Q: The target is a transposase from Cytophagales, possibly a single domain of it: MFDGASFPKALDEQTFESWLENGRHSRIPFNFLLILWDDIEGEYEPVYVSEREEIHKYDRYTNTPGRQLLVAAYDLYSESRLV

The starting antibody Fv, numbered sequentially along each chain, is: VH: EVQLVQSGPELKKPGASVKVSCKASGYTAVTYRMNWVRQAPGQGLEWMGWINTFTGEPTYADDFKGRFVFSLDTSVSTAYLQISSLKAEDTAVYYCERRQLTDNWGQGTLVTVSS VL: DIQVTQSPSSLSASVGDRVTITCITSTDAKLGLNWYQQKPGKVPKLLISGVSTLEPGVPSRFSGSGSGTDFTLTISSLQPEDVATYYCLQRKKGRLTFGQGTKVEIK

The predicted pose of the binder on its target:
């Protein structure tokens, strides 16, 4: 399901798995893991949300320099990729 | 939208401690970084560091390594700044801030340290 | 050791004037340069991120430009509600570094 090589800059599987673990062990009942690219820091950043409709809020800055880019979204438990 | 609501103003004597809270309200999207920023009366903004909201791991700016401690209580969506051994020069407004979708600042907490 | 220097430290201008604030960084900021507005008694407000990207709701009279180590905030036609202190901020390697601020007043 996860394919780190499909990302514009490779994302290592151990990091992805740790983000799943963090979200699953949160006291807040999150359902989705979003992966954003931060151009300034040159790294991926995880964001956790509870509702599917929250995902699109993070996609509205696509193609805006200096903003974070939504690269992927996963169902936190099934690991199905939604974006 | 998410709002950051901070605890009320504090008046302290030198040598005391203070704990400022910053509670996220609204829905509970968790973002990677929560910053702390200080502004002494009539002065500019000064970054103190940030806390990783997933792990609770703090990162401090050099001038804030020591008496300043960042922490979290995720059960109530609250970040804390604790300042020990208060000095008169710690008198300032302390802000929490995070930026993800929009820029979100707490309203600031005035800490006054006076002998 | 990142340093961020604003100029001028204060200025006074008339309504309708073009106002320019300069920010010089000690290291290449790339896109990690933001501008904040702080009105008296208020919390800081992000105006511009990524050197030149206007934040939602910010009037179009505000603009940002620059590259490398030299950056500019411009107010094309100063309005009474623009009285504030303006800060540039460099974000690099997890560190945030504020300039010392520029106080803008109306004559």

A: All structures and outcomes here are computed, and none is confirmed by experiment.

Q: Light-chain S49, a framework residue, only grazes target R67. True or false: S49L strengthens predicted binding.

A: True, predicted binding improves. Leucine packs against target G66 and R67, probably covering loop surface that serine is too small to reach. This variant becomes the reference.

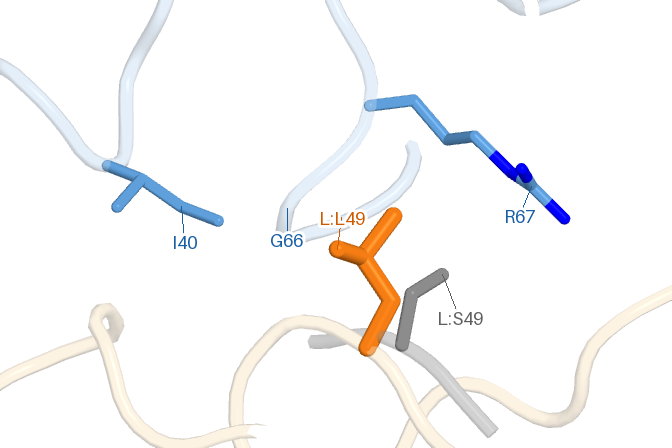
Light-chain S49L near target I40, G66 and R67, with the old side chain gray, the new one orange and the target blue. Only one of the repeated predictions is pictured each time, with dashes for its possible hydrogen bonds; the text counts only contacts that most of the models share.

Q: Heavy-chain Y32 rests on target E45 and P46, and heavy-chain L101 on target K57 and Y58. What verdict would you give Y32E+L101M?

A: Favourable; predicted binding goes up. The glutamate makes little contact, while methionine packs on target Y58, Y61 and Q68, its backbone hydrogen-bonding to Q68. That reach may help, though the two effects cannot be separated. Both mutations are kept.

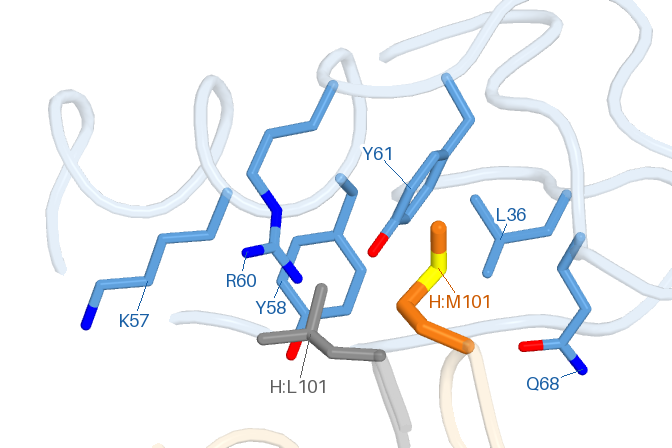
Heavy-chain L101M with target K57, Y58, Y61 and Q68.

Q: Heavy-chain T31 brushes target E45, P46 and V47, heavy-chain T53 has no stable contact, and heavy-chain Q100 packs and hydrogen-bonds with target Y58. What is predicted for T31G+T53I+Q100E?

A: Improvement. The new residues hardly touch the target, but heavy-chain T28 gains a hydrogen bond to target E54, and heavy-chain E32 settles on target P46. The loops may sit differently, though no single mutation can be credited. All three join the reference.

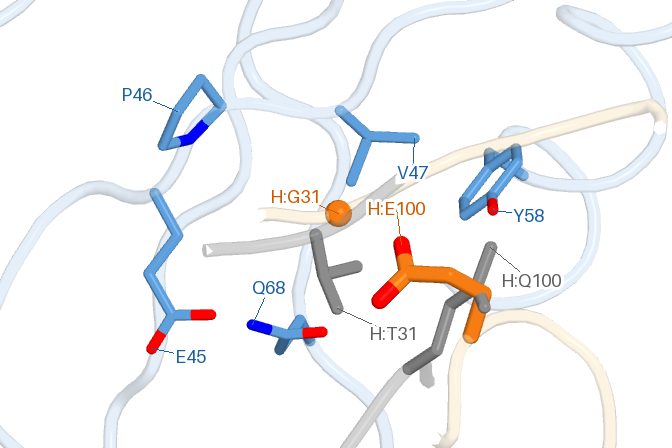
Heavy-chain T31G+Q100E with target E45, P46, V47 and Y58.

Q: Heavy-chain R33 forms salt bridges with target E43 and E45, and heavy-chain F54 lies against target N22, F30 and Y48. True or false: R33P+F54W strengthens predicted binding.

A: False; predicted binding gets much weaker, and the complex cannot be placed reliably. Proline removes the positive charge and restricts the backbone, while tryptophan adds bulk. Either could be responsible.

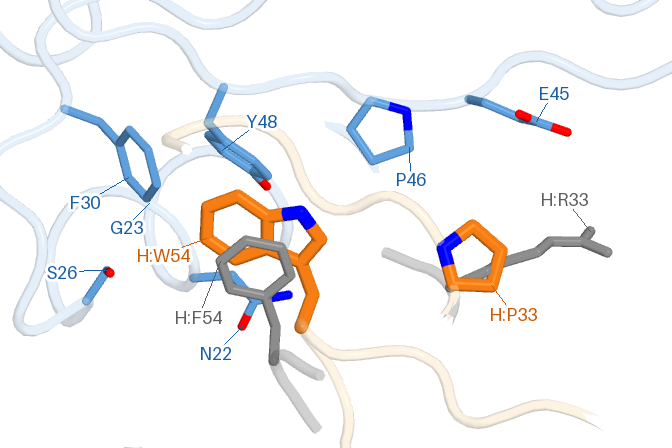
Heavy-chain R33P+F54W laid onto the earlier pose, with target N22, F30, E45 and Y48.

Q: Light-chain L49 covers target G66 and R67. Light-chain R91 pairs with target D38 and E41 and leans on I40. What is your verdict on L49S+R91Q?

A: Unfavourable; predicted binding goes down. Serine merely brushes target P65, undoing the first round's packing. Glutamine still touches target I40 and hydrogen-bonds to E41, but a neutral amide cannot form salt bridges. Both losses plausibly matter.

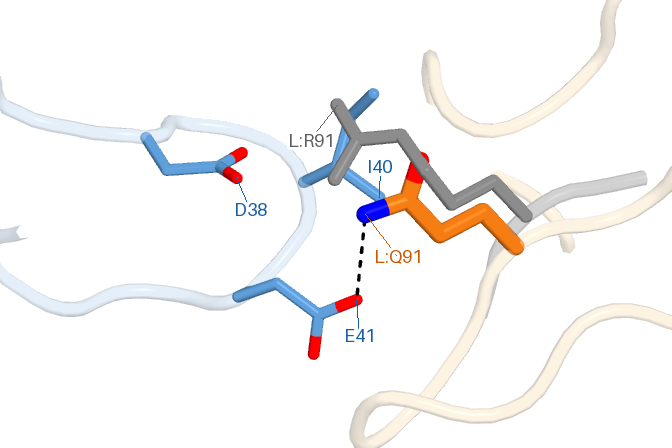
Light-chain R91Q with target D38, I40 and E41.

Q: Heavy-chain F54 contacts target N22, F30 and Y48, heavy-chain T55 grazes target N22, and light-chain L49 meets target G66 and R67. What is predicted for heavy-chain F54Y+T55A with light-chain L49W?

A: Decline, and a large one. Tyrosine keeps the same partners and alanine makes no stable contact. Tryptophan additionally reaches target T64, but light-chain T53 loses its hydrogen bond to the target P65 backbone. The large ring may disturb that loop's fit.

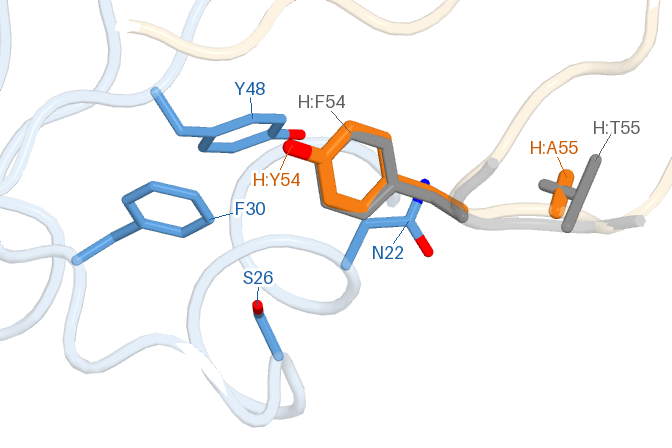
Heavy-chain F54Y+T55A with target N22, F30 and Y48.

Q: Heavy-chain E32 sits against target P46. True or false: E32L strengthens predicted binding.

A: False; predicted binding gets weaker. Leucine also packs on target P46, but heavy-chain F54 loses touch with target F30. A polar side chain may suit this position better, although the direct contacts do not explain why.

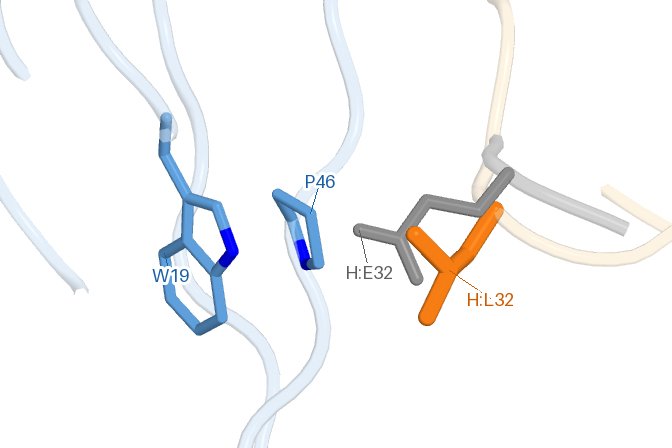
Heavy-chain E32L with target W19 and P46.

Q: Light-chain L49 packs on target G66 and R67, light-chain G50 skims target P65 and G66, and light-chain T53 touches target T64 and hydrogen-bonds to the P65 backbone. How would you judge L49F+G50L+T53A?

A: Unfavourable; predicted binding drops sharply. The new leucine reaches target R67, but phenylalanine and alanine make no lasting contact, and light-chain E55 loses its salt bridge to target R67. Added bulk and the missing threonine hydroxyl may together unseat this loop.

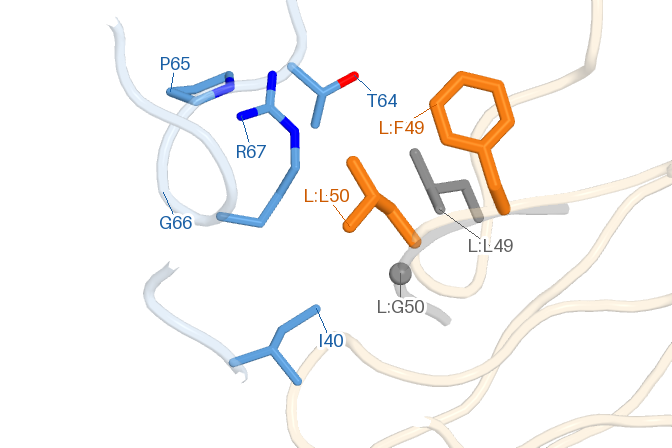
Light-chain L49F+G50L with target T64, P65, G66 and R67.

Q: Heavy-chain F54 rests on target N22, F30 and Y48, and light-chain E55 pairs with target R67. What verdict describes the prediction for heavy-chain F54M with light-chain E55Q?

A: Decline. Methionine keeps the same neighbours, while glutamine trades the salt bridge for a hydrogen bond to the target P65 backbone. Light-chain R91 also loses its bridge to target D38. Lost charge pairing is a plausible cause, as is the missing aromatic ring.

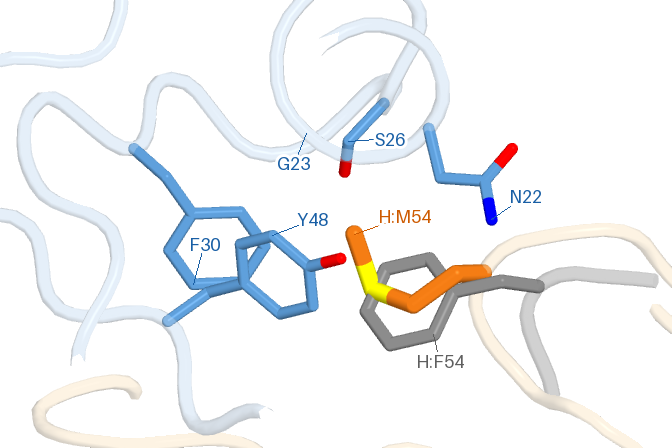
Heavy-chain F54M with target N22, F30 and Y48.

Q: Heavy-chain E32 touches target P46, light-chain L31 skims target I40, P65 and G66, and the light-chain K93 backbone hydrogen-bonds to target E41. True or false: heavy-chain E32M with light-chain L31I+K93R strengthens predicted binding.

A: False; predicted binding weakens. Methionine shifts to target E45 and isoleucine packs on target I40, but arginine only grazes target E41. Heavy-chain T28 also loses its hydrogen bond to target E54. The new packing seems not to offset these losses.

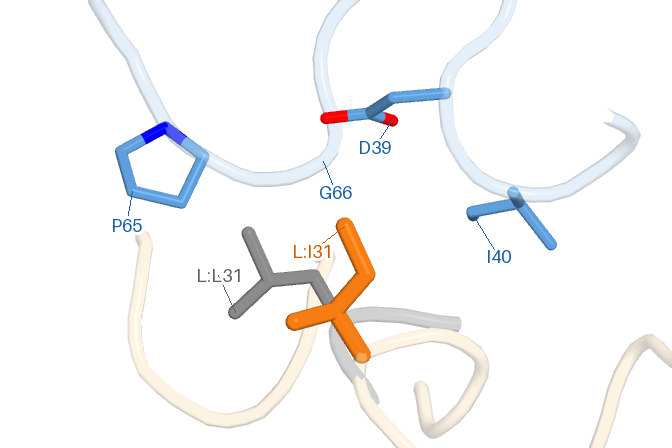
Light-chain L31I with target I40, P65 and G66.

Q: Heavy-chain Y27 has no consistent contact, heavy-chain R33 bridges to target E43 and E45, and the light-chain G94 backbone hydrogen-bonds to target E41. What verdict goes to heavy-chain Y27R+R33L with light-chain G94S?

A: Unfavourable; predicted binding falls steeply, leaving no dependable binding geometry. Both variants lacking heavy-chain R33 end this way, suggesting that its charge anchors the complex, though neither changes it alone.

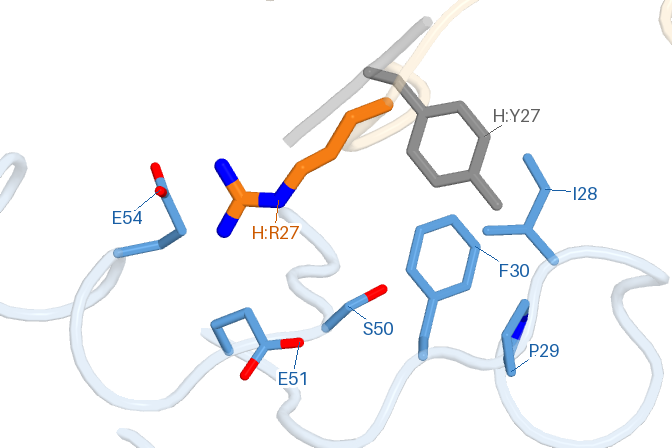
Heavy-chain Y27R laid onto the earlier pose, with target I28, F30, E51 and E54.

Q: Heavy-chain G31 brushes target P46 and V47, and heavy-chain M101 lies on target K57, Y58 and Y61. Describe the predicted consequence of G31K+M101L.

A: Improvement. Lysine packs along target E45 and V47, forms a salt bridge with E45 and hydrogen-bonds to Q68. The restored leucine holds target K57 and Y58, its backbone bonding to R67. Lysine's length and charge seem well matched to this acidic strand, though leucine may contribute too. The pair enters the reference.

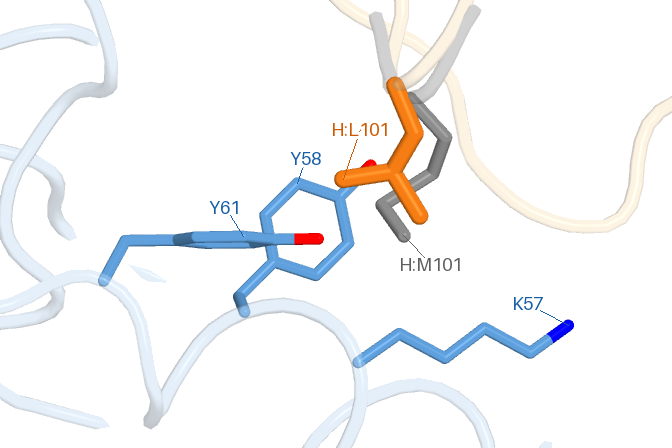
Heavy-chain M101L with target K57, Y58 and Y61.

Q: Heavy-chain F54 meets target N22, F30 and Y48. Heavy-chain L101 packs on target K57 and Y58, with a backbone hydrogen bond to R67. True or false: F54Y+L101W strengthens predicted binding.

A: False; predicted binding is far weaker. Tyrosine loses target F30, while tryptophan gains target Y61 but gives up the bond to R67. The ring may be too bulky against this helix, and tyrosine's hydroxyl may be unwelcome, since both F54Y combinations fare badly.

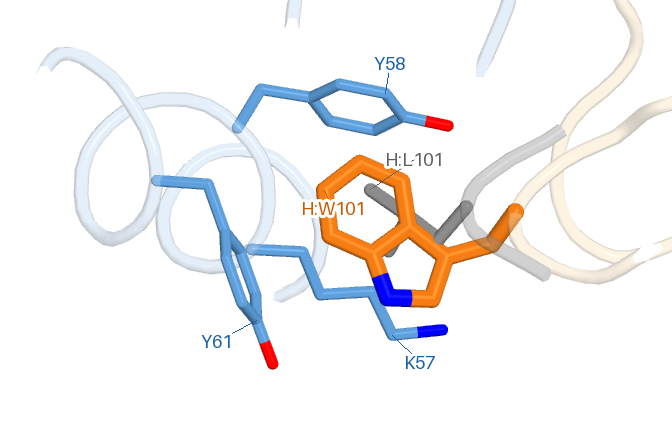
Heavy-chain L101W with target K57, Y58 and Y61.

Q: Light-chain L31 touches target I40 and P65, and light-chain L49 touches target G66 and R67. What verdict would you give L31Y+L49Y?

A: Unfavourable; predicted binding goes down. Light-chain Y31 keeps only target P65, and light-chain Y49 scarcely reaches the loop. Light-chain T53 again loses its hydrogen bond to target P65, as with L49W. Aromatic rings seem to fit here less well than leucine.

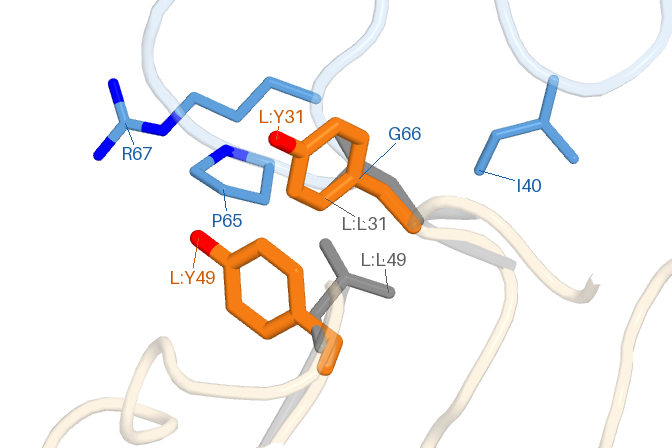
Light-chain L31Y+L49Y with target I40, P65, G66 and R67.

Q: Heavy-chain V30 packs on target F30 and shares a backbone hydrogen bond with target Y48. What is predicted for V30I?

A: Decline. Both interactions persist, and heavy-chain A29 even gains contact with target V49, so the contacts do not explain it. Perhaps there is little room for an extra carbon beside the paired backbones.

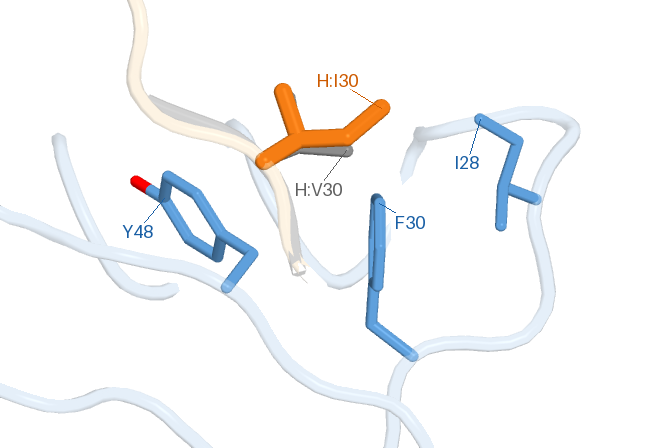
Heavy-chain V30I with target I28, F30 and Y48.

Q: Heavy-chain T55 grazes target N22, and heavy-chain R99 sits near the similarly charged target R67. True or false: T55W+R99Y strengthens predicted binding.

A: False; predicted binding gets much weaker. Tryptophan packs on target S18 and N22, and tyrosine replaces the repulsion with a hydrogen bond to target R67. However, heavy-chain T28 loses target E54 and heavy-chain F54 loses target F30. The new rings may gain local contacts at the expense of the wider fit.

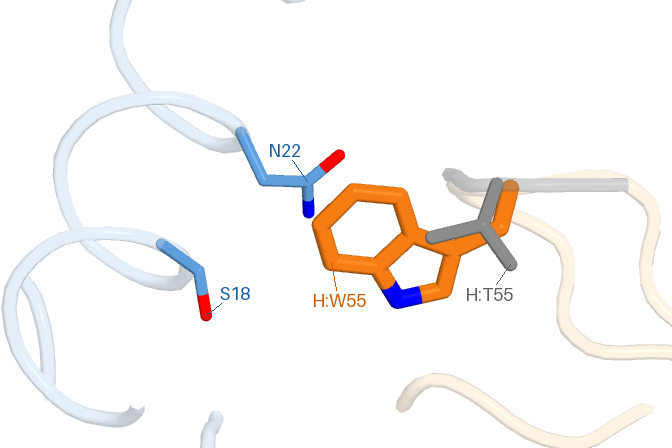
Heavy-chain T55W with target S18 and N22.

Q: Heavy-chain K31 engages target E45, V47 and Q68, light-chain G32 brushes target I40, and light-chain L49 covers target G66 and R67. How would you judge heavy-chain K31G with light-chain G32A+L49S?

A: Unfavourable; predicted binding drops a long way. Glycine gives up the salt bridge and hydrogen bond, and serine swaps packing for a hydrogen bond to target R67. Alanine packs on target I40, but light-chain R91 loses that contact. Reversing mutations from two earlier gains probably explains much of the fall.

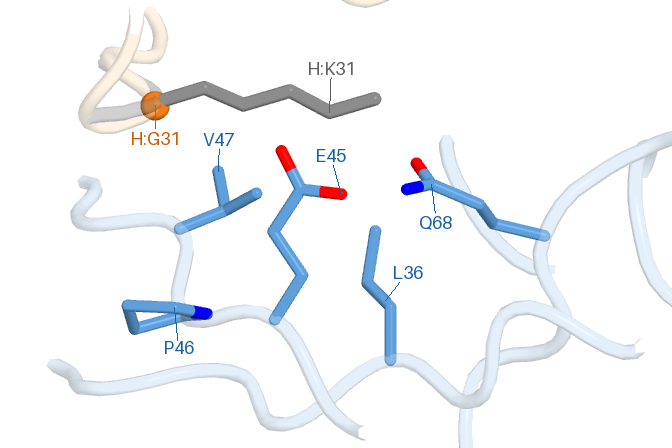
Heavy-chain K31G with target E45, P46, V47 and Q68.

Q: Heavy-chain A29 sits against target Y58, and light-chain S52 skims target P65. What verdict fits the prediction for heavy-chain A29Y with light-chain S52G?

A: Decline, by a wide margin. Tyrosine packs on target K57 and Y58, glycine makes no stable contact, and light-chain L31 loses target I40. The ring may crowd the helix, or glycine may loosen the light-chain loop.

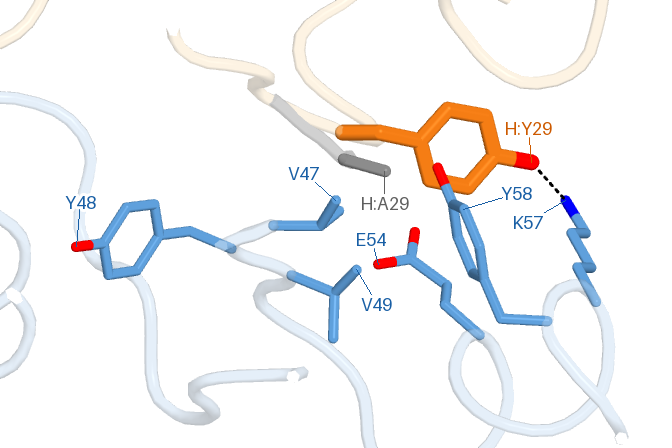
Heavy-chain A29Y with target V47, E54, K57 and Y58.

Q: Which design comes out best overall?

A: The reference from the G31K+M101L round, with a confidently modelled interface and far better predicted binding than the start. It carries heavy-chain T31K+Y32E+T53I+Q100E and light-chain S49L: VH: EVQLVQSGPELKKPGASVKVSCKASGYTAVKERMNWVRQAPGQGLEWMGWINIFTGEPTYADDFKGRFVFSLDTSVSTAYLQISSLKAEDTAVYYCERRELTDNWGQGTLVTVSS VL: DIQVTQSPSSLSASVGDRVTITCITSTDAKLGLNWYQQKPGKVPKLLILGVSTLEPGVPSRFSGSGSGTDFTLTISSLQPEDVATYYCLQRKKGRLTFGQGTKVEIK

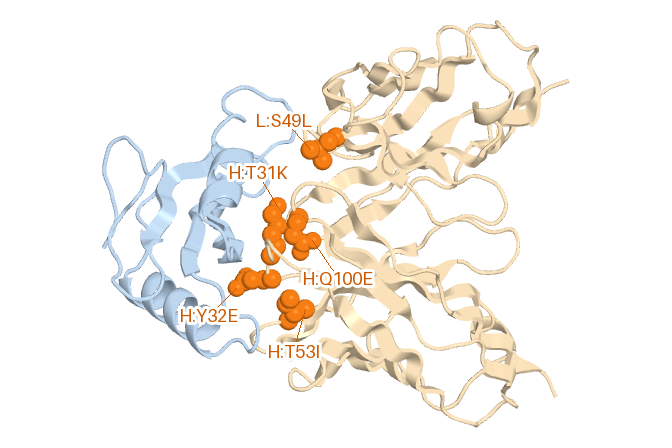
The whole final complex, target pale blue and binder pale orange, with side chains that differ from the start as orange spheres.

Q: What does this target want from a binder?

A: The predictions favour positive charges facing its acidic residues: heavy-chain K31 at target E45, heavy-chain R33 at target E43, and light-chain R91 at target D38 and E41. The target loop from T64 to R67 suits leucine at light-chain 49 for packing, threonine at 53 for hydrogen bonding and glutamate at 55 for a salt bridge.

They also favour closely sized nonpolar side chains: heavy-chain V30 against target F30, heavy-chain F54 against target F30 and Y48, and heavy-chain A29 and L101 against target Y58. At heavy-chain 32, glutamate fares better than leucine.

They disfavour removing salt bridges, enlarging heavy-chain V30, and adding aromatic bulk at light-chain 49 or heavy-chain 29, 55 and 101. Most of those warnings come from combined mutations, so they are less certain for any single position.